# Fitting a nanobody to a YbjN domain-containing protein

An exposed protein sheet that mixes oily and polar side chains poses a double problem. A binder must cover the oily groups closely while giving any polar group it buries a partner to replace the lost water. The site on this target, a YbjN domain-containing protein from Bacteroidota, was such a surface, with aromatic rings and methionine lying beside amides and acids.

The target sequence was: MQPLQTYYDMIDNIIRGFGVDPAACKNAETPGQWNLKKGSAPVWIDVWKLQDQEYGYFQVMAPICQIPVNNQHIFTKDLLEINHSLYGVSFTIFKDWAYLKMIRELDGLDQSEATAMINRIGNYADEYDDKLKQKYGLATAERG

The starting nanobody (VHH) was: EVQLVESGGGLVQAGGSLRLSCVASGITYDLVYMAWYRQPPGNERDWVATIFSDITKYADSVKGRFTVSRDNAKNTLYLQMNSLEPEDTATYYCWDRFNQIWGQGTLVTVSS

The two are predicted to dock like this:
């Protein structure tokens, strides 16, 4: 595994390649964290290392929507079925929210792989933000 | 609107303990990705601890002495600080990544 700074610089370069200033995407006090948007969809990028270990992780997440009040079993089954068709990314649930998430080891990560995963999460998040809200929330309108 | 309010700071003797709380209010996401930072007097804000899902991480300077935890039923993030040293003197802030917001801070002063 390269030093973490190598991967920080890689992510900064990817963000510059999107035409965005990386400094606008970071909290200066939190190295290894970037906050992007694809359309209206937030995208979180993390580069982090387990304490006292030689390996670290590249992680991309996007918060998608709250779990609907009704038909939760149908909603969760739908997410599992969608996961079958996603490339290297999965829906996950934590408490009352659904997220798209990928995580992999830093070792062997190159810029083209990282770029692809960031774009893929952003594209899926932008697509499914509207689709799931429409299907389970905004399509019924009165749920909020 | 989402708001974060820290509490539990104060004056403590070296070797003592404090527990800080950060209460989140408003319609918001669960406390999935939260962190503690501190700003020593006259210095930049430093990362202290992060809780993300079931994973916790700590700065080397506090590892073994501080513990971050959360109680989602109470929308509260905690920082248990043990074996406090004068170098731990700082204003402590909680931060929520989902909303990208900071609390107003709570001052901890550790006297020798």

All structures and binding outcomes described here were predicted by computer, and none was measured in an experiment. Residues are numbered sequentially along each chain, without an antibody numbering scheme. Each round applied one or more swaps to the best design so far, within the binder's recognition loops, CDR1, CDR2 and CDR3.

## Round 1: D30→F/F52→H/Q100→L

With one swap in each loop, D30→F/F52→H/Q100→L ranked lower than the starting design, which was retained. Neither molecule could be placed reliably on the target, so contacts could not explain the difference.

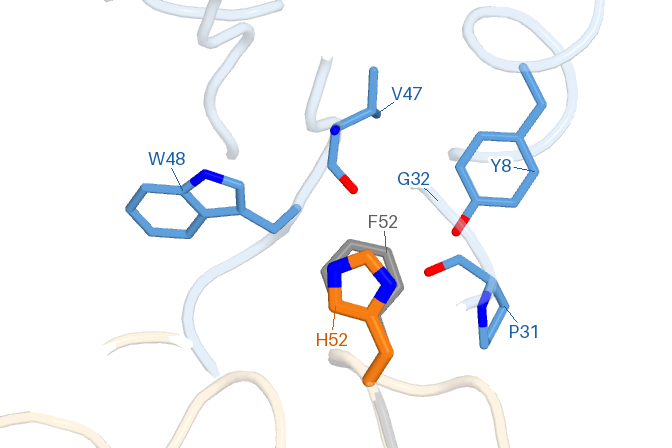
F52→H is shown near target Y8, V47 and W48, with the old binder laid onto the new pose, the old side chain gray, the new one orange and target residues blue. Throughout, dashed lines are the polar contacts of just the one model drawn; only those that persist from model to model count as bonds in the text.

## Round 2: I55→R

Predicted affinity rose with I55→R in CDR2. The binder now had a credible binding position, in which R55 lay against target W48. Arginine's long chain and flat, positive tip suit a tryptophan ring, which may have helped to settle the complex. The swap was carried forward.

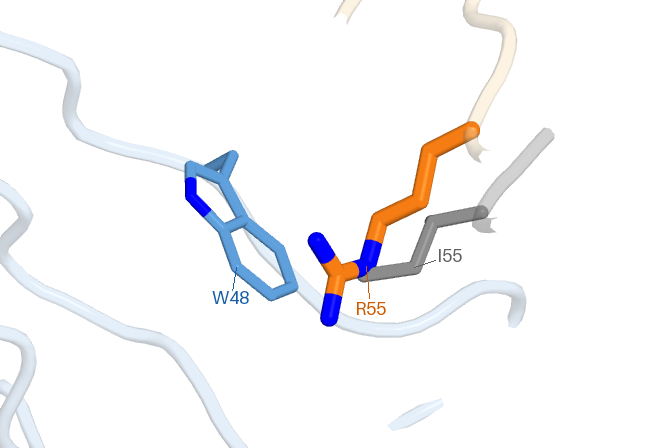
I55→R is shown beside target W48.

## Round 3: Y29→D

The CDR1 swap Y29→D ranked far lower and was discarded. Binder Y29 had rested against target W97, whereas the variant had no dependable placement. A short, charged aspartate was probably a poor substitute for a ring beside this aromatic surface.

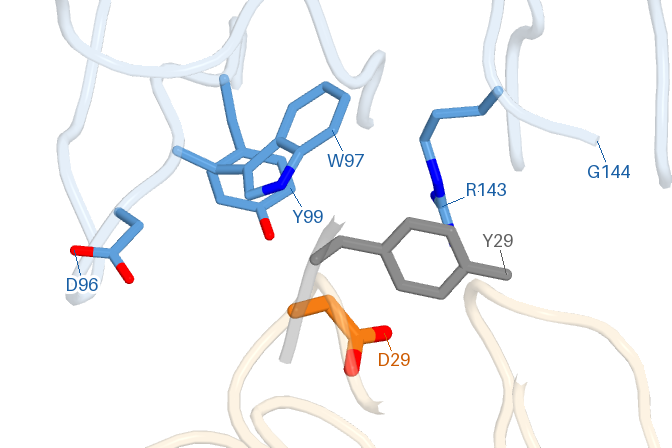
Y29→D is shown with target D96, W97, Y99 and R143.

## Round 4: V32→I

Predicted affinity was essentially unchanged by V32→I in CDR1. Valine had touched target F94, and the larger isoleucine also reached target W44 and Y99. Binder D30 and F52 gained contacts with target F94 and M61, respectively, while binder Y33 exchanged its packing against target Y99 for a hydrogen bond to target Q33. The added contacts brought no clear advantage, and valine stayed.

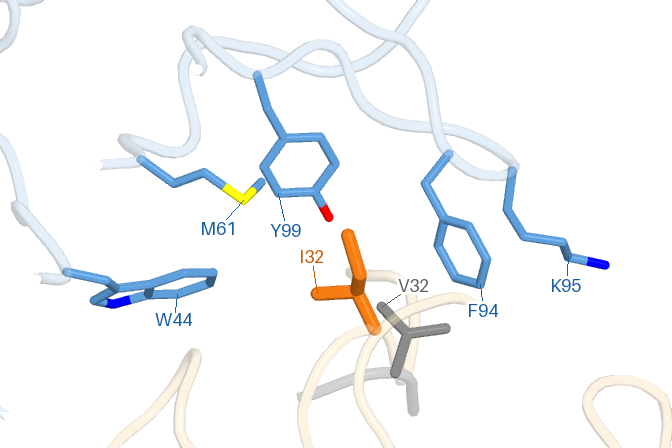
V32→I is shown among target W44, M61, F94 and Y99.

## Round 5: R97→G

After R97→G in CDR3, predicted affinity fell steeply. The arginine had lain against target Q33, N35 and W44, hydrogen-bonded to target N35 and the W34 backbone, and formed a salt bridge with target D46. Glycine has no side chain to supply such a network, which likely explained why the binding position became uncertain. Arginine was kept.

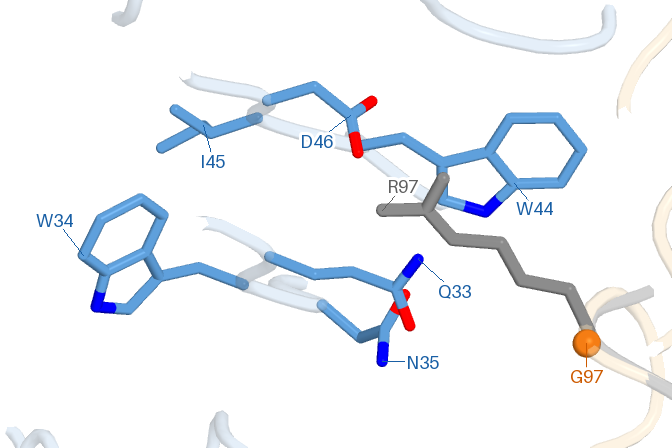
R97→G is shown near target Q33, N35, W44 and D46, with the variant laid onto the earlier pose.

## Round 6: S53→Y/N99→D

The pair S53→Y/N99→D ranked much lower and was dropped. In CDR2, S53 had touched target F94, while N99 in CDR3 had no lasting partner. The variant could not be positioned with confidence. Tyrosine may have crowded the interface, but its effect could not be separated from that of the new acid.

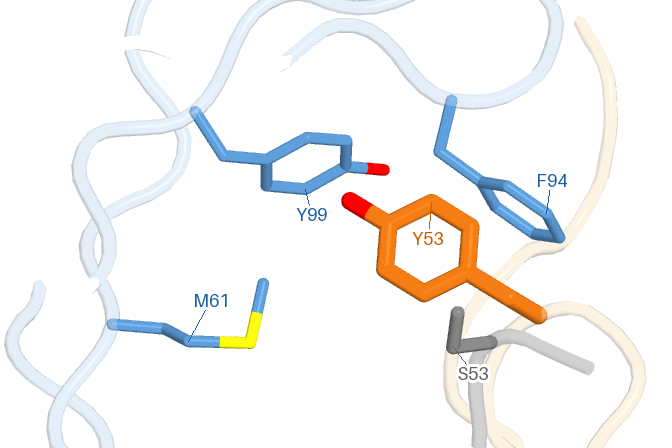
S53→Y is overlaid on the earlier pose beside target M61, F94 and Y99.

## Round 7: W95→T/N99→D

Predicted affinity decreased sharply with W95→T/N99→D, and neither CDR3 swap was kept. Binder W95 had leaned on target N27, and the variant lacked a well-defined binding mode. Losing the broad ring may have mattered, although N99→D, shared with the previous round, could have contributed to both declines.

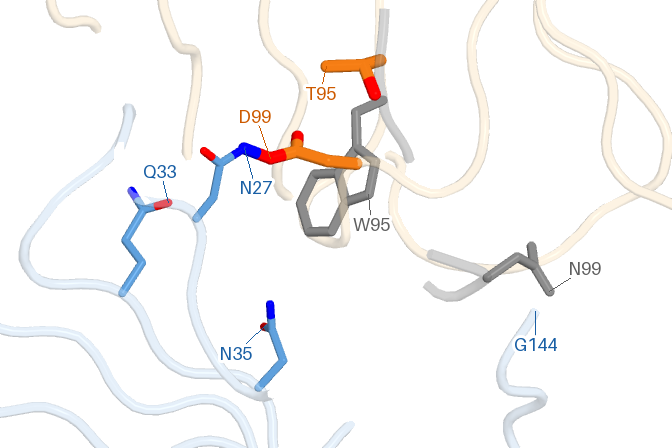
W95→T/N99→D is shown with target N27, Q33, N35 and G144.

## Round 8: Y33→D

Y33→D in CDR1 ranked far below the best design so far. The tyrosine had packed against target W44 and Y99, and without it the modelled complex was unreliable. Aspartate presumably removed aromatic packing and placed a charge where it was costly to bury. Tyrosine remained.

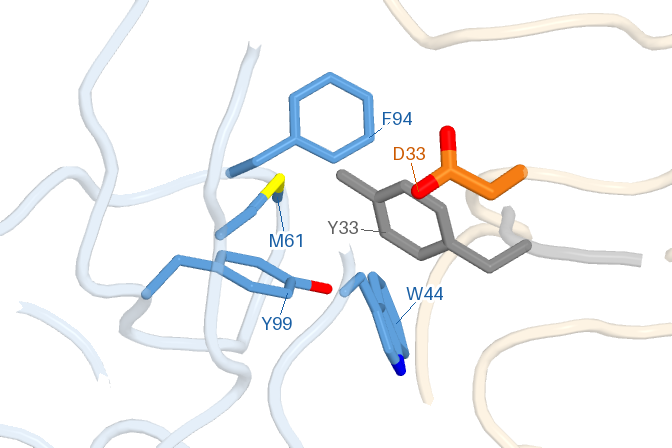
Y33→D is shown near target W44, M61, F94 and Y99.

## Round 9: N99→G

The single swap N99→G made predicted affinity fall markedly and was rejected. Binder N99 had no persistent contact with the target, so contacts did not explain why the variant's placement became doubtful. One possibility was that flexible glycine loosened CDR3 and disturbed the neighbouring R97 and F98.

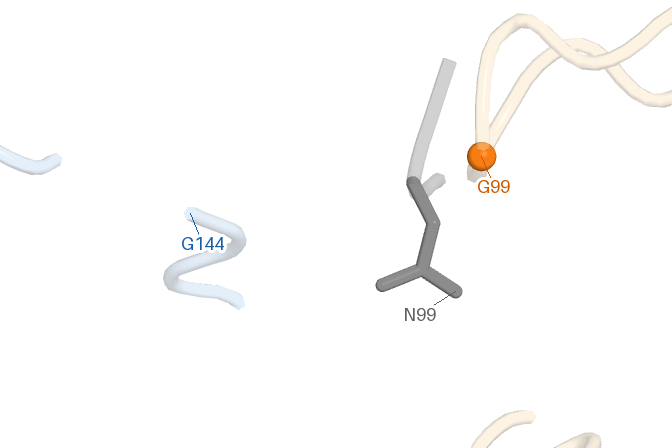
N99→G is shown with target G144.

## Round 10: T28→F/S53→I/F98→M

The combination T28→F/S53→I/F98→M ranked far lower and was set aside. Binder T28 had made a backbone hydrogen bond to target Q66, and binder S53 had touched target F94. In CDR3, F98 had nestled among target W44, P63, W97, Y99 and A141. With all three loops altered and no trustworthy structure, the loss could not be assigned to one swap.

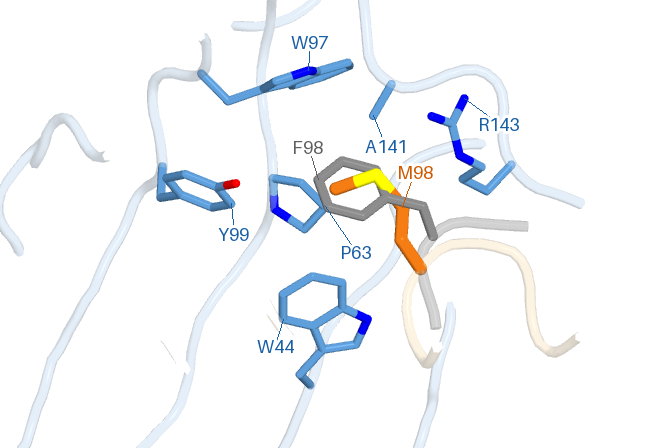
F98→M is shown among target W44, P63, W97 and Y99.

## Round 11: R97→Y

Predicted affinity decreased greatly with R97→Y, so arginine again stayed. The variant found no convincing position on the target. Tyrosine offers bulk and a hydroxyl, but cannot form a salt bridge with target D46. Together with the glycine result, this suggested that filling the space was insufficient without arginine's polar chemistry.

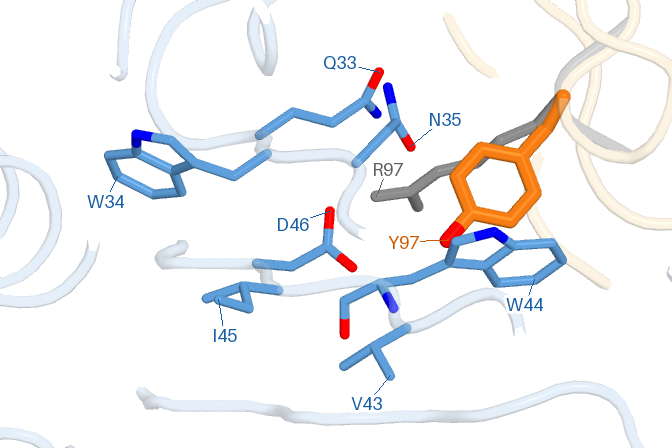
R97→Y is overlaid on the earlier pose near target W34, N35, W44 and D46.

## Round 12: V32→M/F98→L

With V32→M/F98→L, predicted affinity increased substantially. Where binder V32 had touched only target F94, methionine also reached target M61 and Y99. Binder L98 kept the contacts with target W44, P63 and W97 but gave up those with Y99 and A141.

Elsewhere, binder R55 gained a hydrogen bond to target Q59, binder W95 met target Q33, and binder Y33 left target Y99. Close approaches between like charges also disappeared, namely binder D30 with target D96 and binder E44 with target E29. Flexible methionine may have fitted the hydrophobic patch better, but neither swap was tested alone. Both were carried forward.

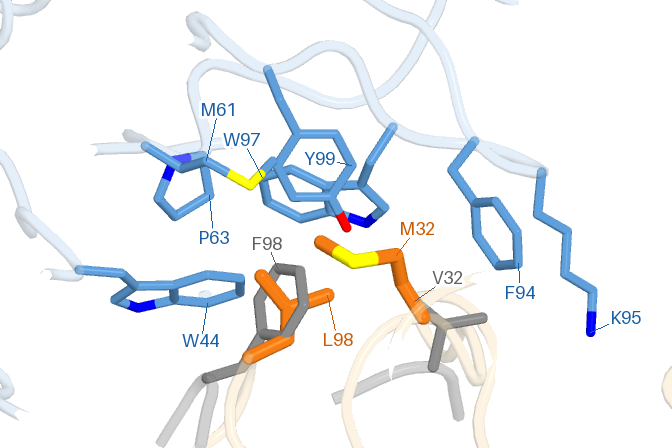
V32→M/F98→L is shown against target W44, M61, P63, F94, W97 and Y99.

## Round 13: Y29→E/K57→Y

Y29→E/K57→Y ranked much lower and was not adopted. Binder Y29 had only grazed target D96, whereas glutamate formed a salt bridge with target R143. In CDR2, K57 had hydrogen-bonded to the backbone of target P31, and its replacement lay against target L50.

The binder also shifted. Its R45 paired with target E29, and its Y58 made a backbone hydrogen bond to target Q51, but its Y37 lost target A28 and T30, and its W47 lost T30 too. The new salt bridges apparently did not repay the cost of this rearrangement.

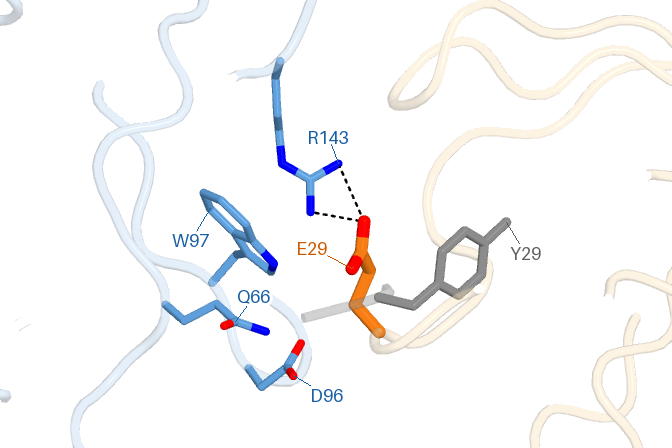
Y29→E is shown with target Q66, D96, W97 and R143.

## Round 14: D30→E/Y33→F/R97→K

Predicted affinity fell heavily after D30→E/Y33→F/R97→K, and the variant, which could not be placed securely, was discarded. Binder D30 had touched target K95 and hydrogen-bonded to target Y99, while binder Y33 had hydrogen-bonded to target Q33 and D46.

Each swap preserved a chemical class but altered geometry or bonding. Glutamate is longer than aspartate, phenylalanine lacks the hydroxyl, and lysine lacks the branched tip that suited arginine to target W34, N35 and D46. Any of these differences could have been responsible.

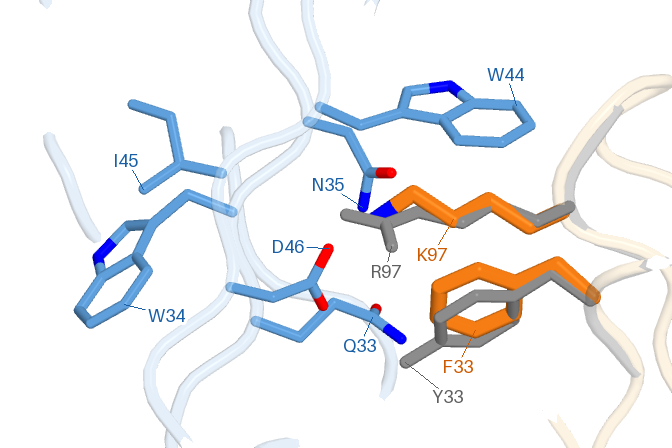
Y33→F/R97→K is overlaid on the earlier pose beside target Q33, W34, N35 and D46.

## Round 15: M32→I/S53→D/L98→F

The variant M32→I/S53→D/L98→F ranked far lower, leaving the best design so far unchanged. Binder I32 retained target F94 and Y99 but traded M61 for W44. Binder S53 had only brushed target F94, whereas aspartate formed a salt bridge with target K101. Binder F98 added target A141 to leucine's contacts, and binder K63 reached target Q51. Losing methionine's fit or stripping water from the new acid may have outweighed these gains, but the contacts did not identify the cause.

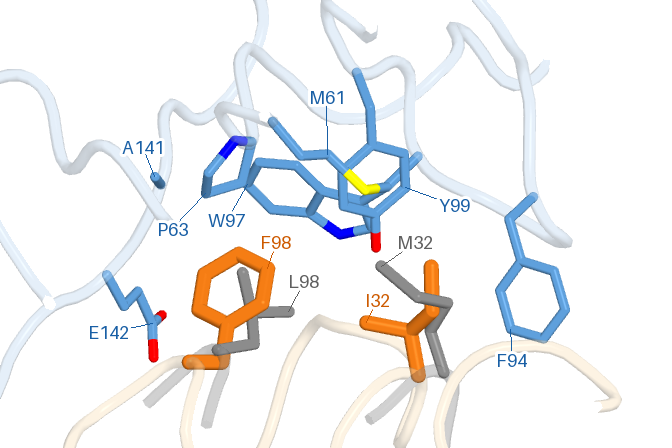
M32→I/L98→F is shown with target M61, P63, F94, W97, Y99 and A141.

## Round 16: D30→G/K57→L/L98→F

Predicted affinity rose with D30→G/K57→L/L98→F, and all three swaps were kept. Binder G30 lost aspartate's hydrogen bond to target Y99 and merely skimmed target F94 and K95. Binder L57 lost lysine's bond to target P31 and lightly touched target L50. Binder F98 still met target W44, but exchanged P63 and W97 for M61 and made a backbone hydrogen bond to target N35.

The binder had moved, bringing its I27 onto target W97 and its Y29 onto target W44 and P63. Binder Y37 lost its contact with target A28 and its hydrogen bond to target T30, and binder W47 also left T30. Better coverage of the aromatic patch by CDR1 plausibly explained the gain, though no single swap could be credited.

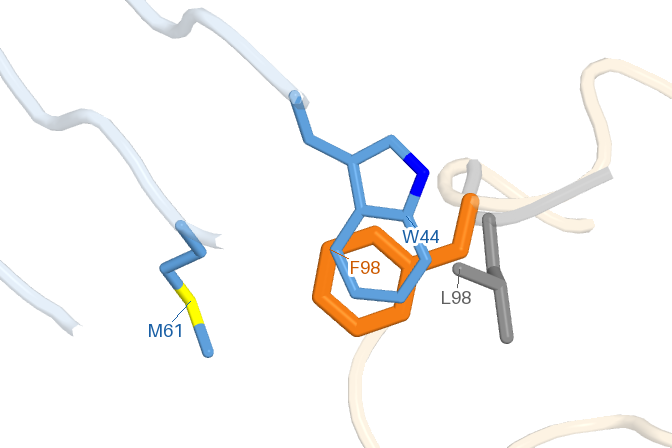
L98→F is shown beside target W44 and M61, with the old binder laid onto the new pose.

## Round 17: Y29→F

Y29→F ranked about level with the best design so far, and tyrosine was retained. Both rings lay against target W44, P63, W97 and Y99, suggesting that the ring mattered here and the hydroxyl added little.

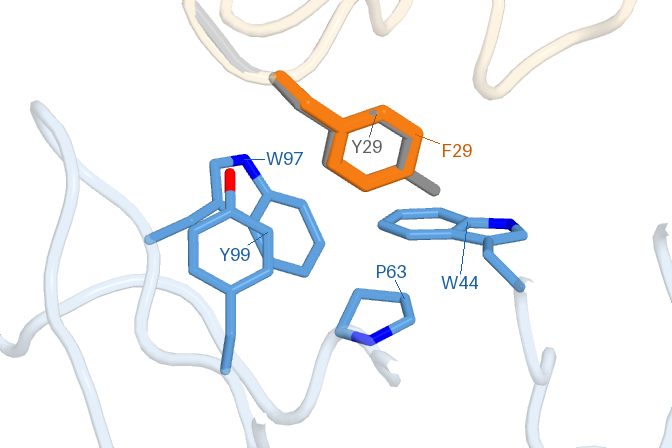
Y29→F is shown among target W44, P63, W97 and Y99.

## The final design and what the target favored

The best design overall came from round 16: EVQLVESGGGLVQAGGSLRLSCVASGITYGLMYMAWYRQPPGNERDWVATIFSDRTLYADSVKGRFTVSRDNAKNTLYLQMNSLEPEDTATYYCWDRFNQIWGQGTLVTVSS

It carried D30→G/V32→M/I55→R/K57→L, with position 98 restored to phenylalanine. It ranked far higher than the start, and its interface was predicted with confidence.

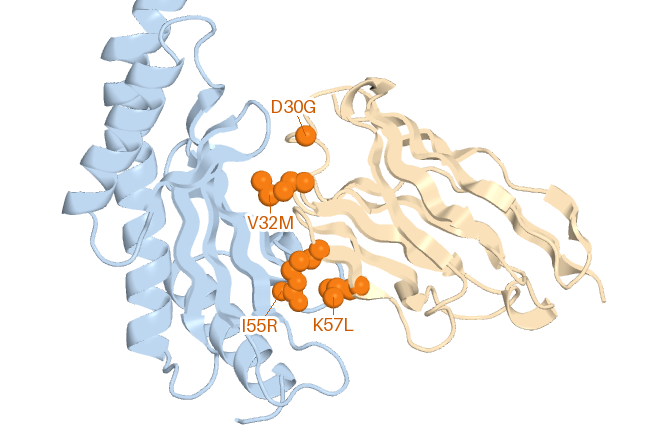
The final complex is shown with the target pale blue, the binder pale orange and the side chains that differ from the start as orange spheres.

The predictions favored hydrophobic cover for the target's sheet. An aromatic ring at binder position 29 covered target W44, P63, W97 and Y99, and methionine at 32 reached target M61, F94 and Y99. Phenylalanine or leucine at binder position 98 sat against target W44, depending on the accompanying swaps.

Beside this patch, they favored precise polar partners. Binder R97 and Y33 both engaged target D46, while binder W95 and Q100 hydrogen-bonded to target Q33 and N35, respectively. The binder's framework helped, with R45 pairing with target E29, and Y37 and W102 resting on target T30. Arginine at binder position 55 was favored early, although it was not among the final interface's main contacts.

The predictions disfavored aspartate at binder positions 29 and 33, replacement of R97, and glycine at 99. Every variant that changed binder S53 also ranked far lower, though always alongside other swaps. Overall, they favored keeping the hydrophobic cover and the arginine network intact over adding salt bridges elsewhere.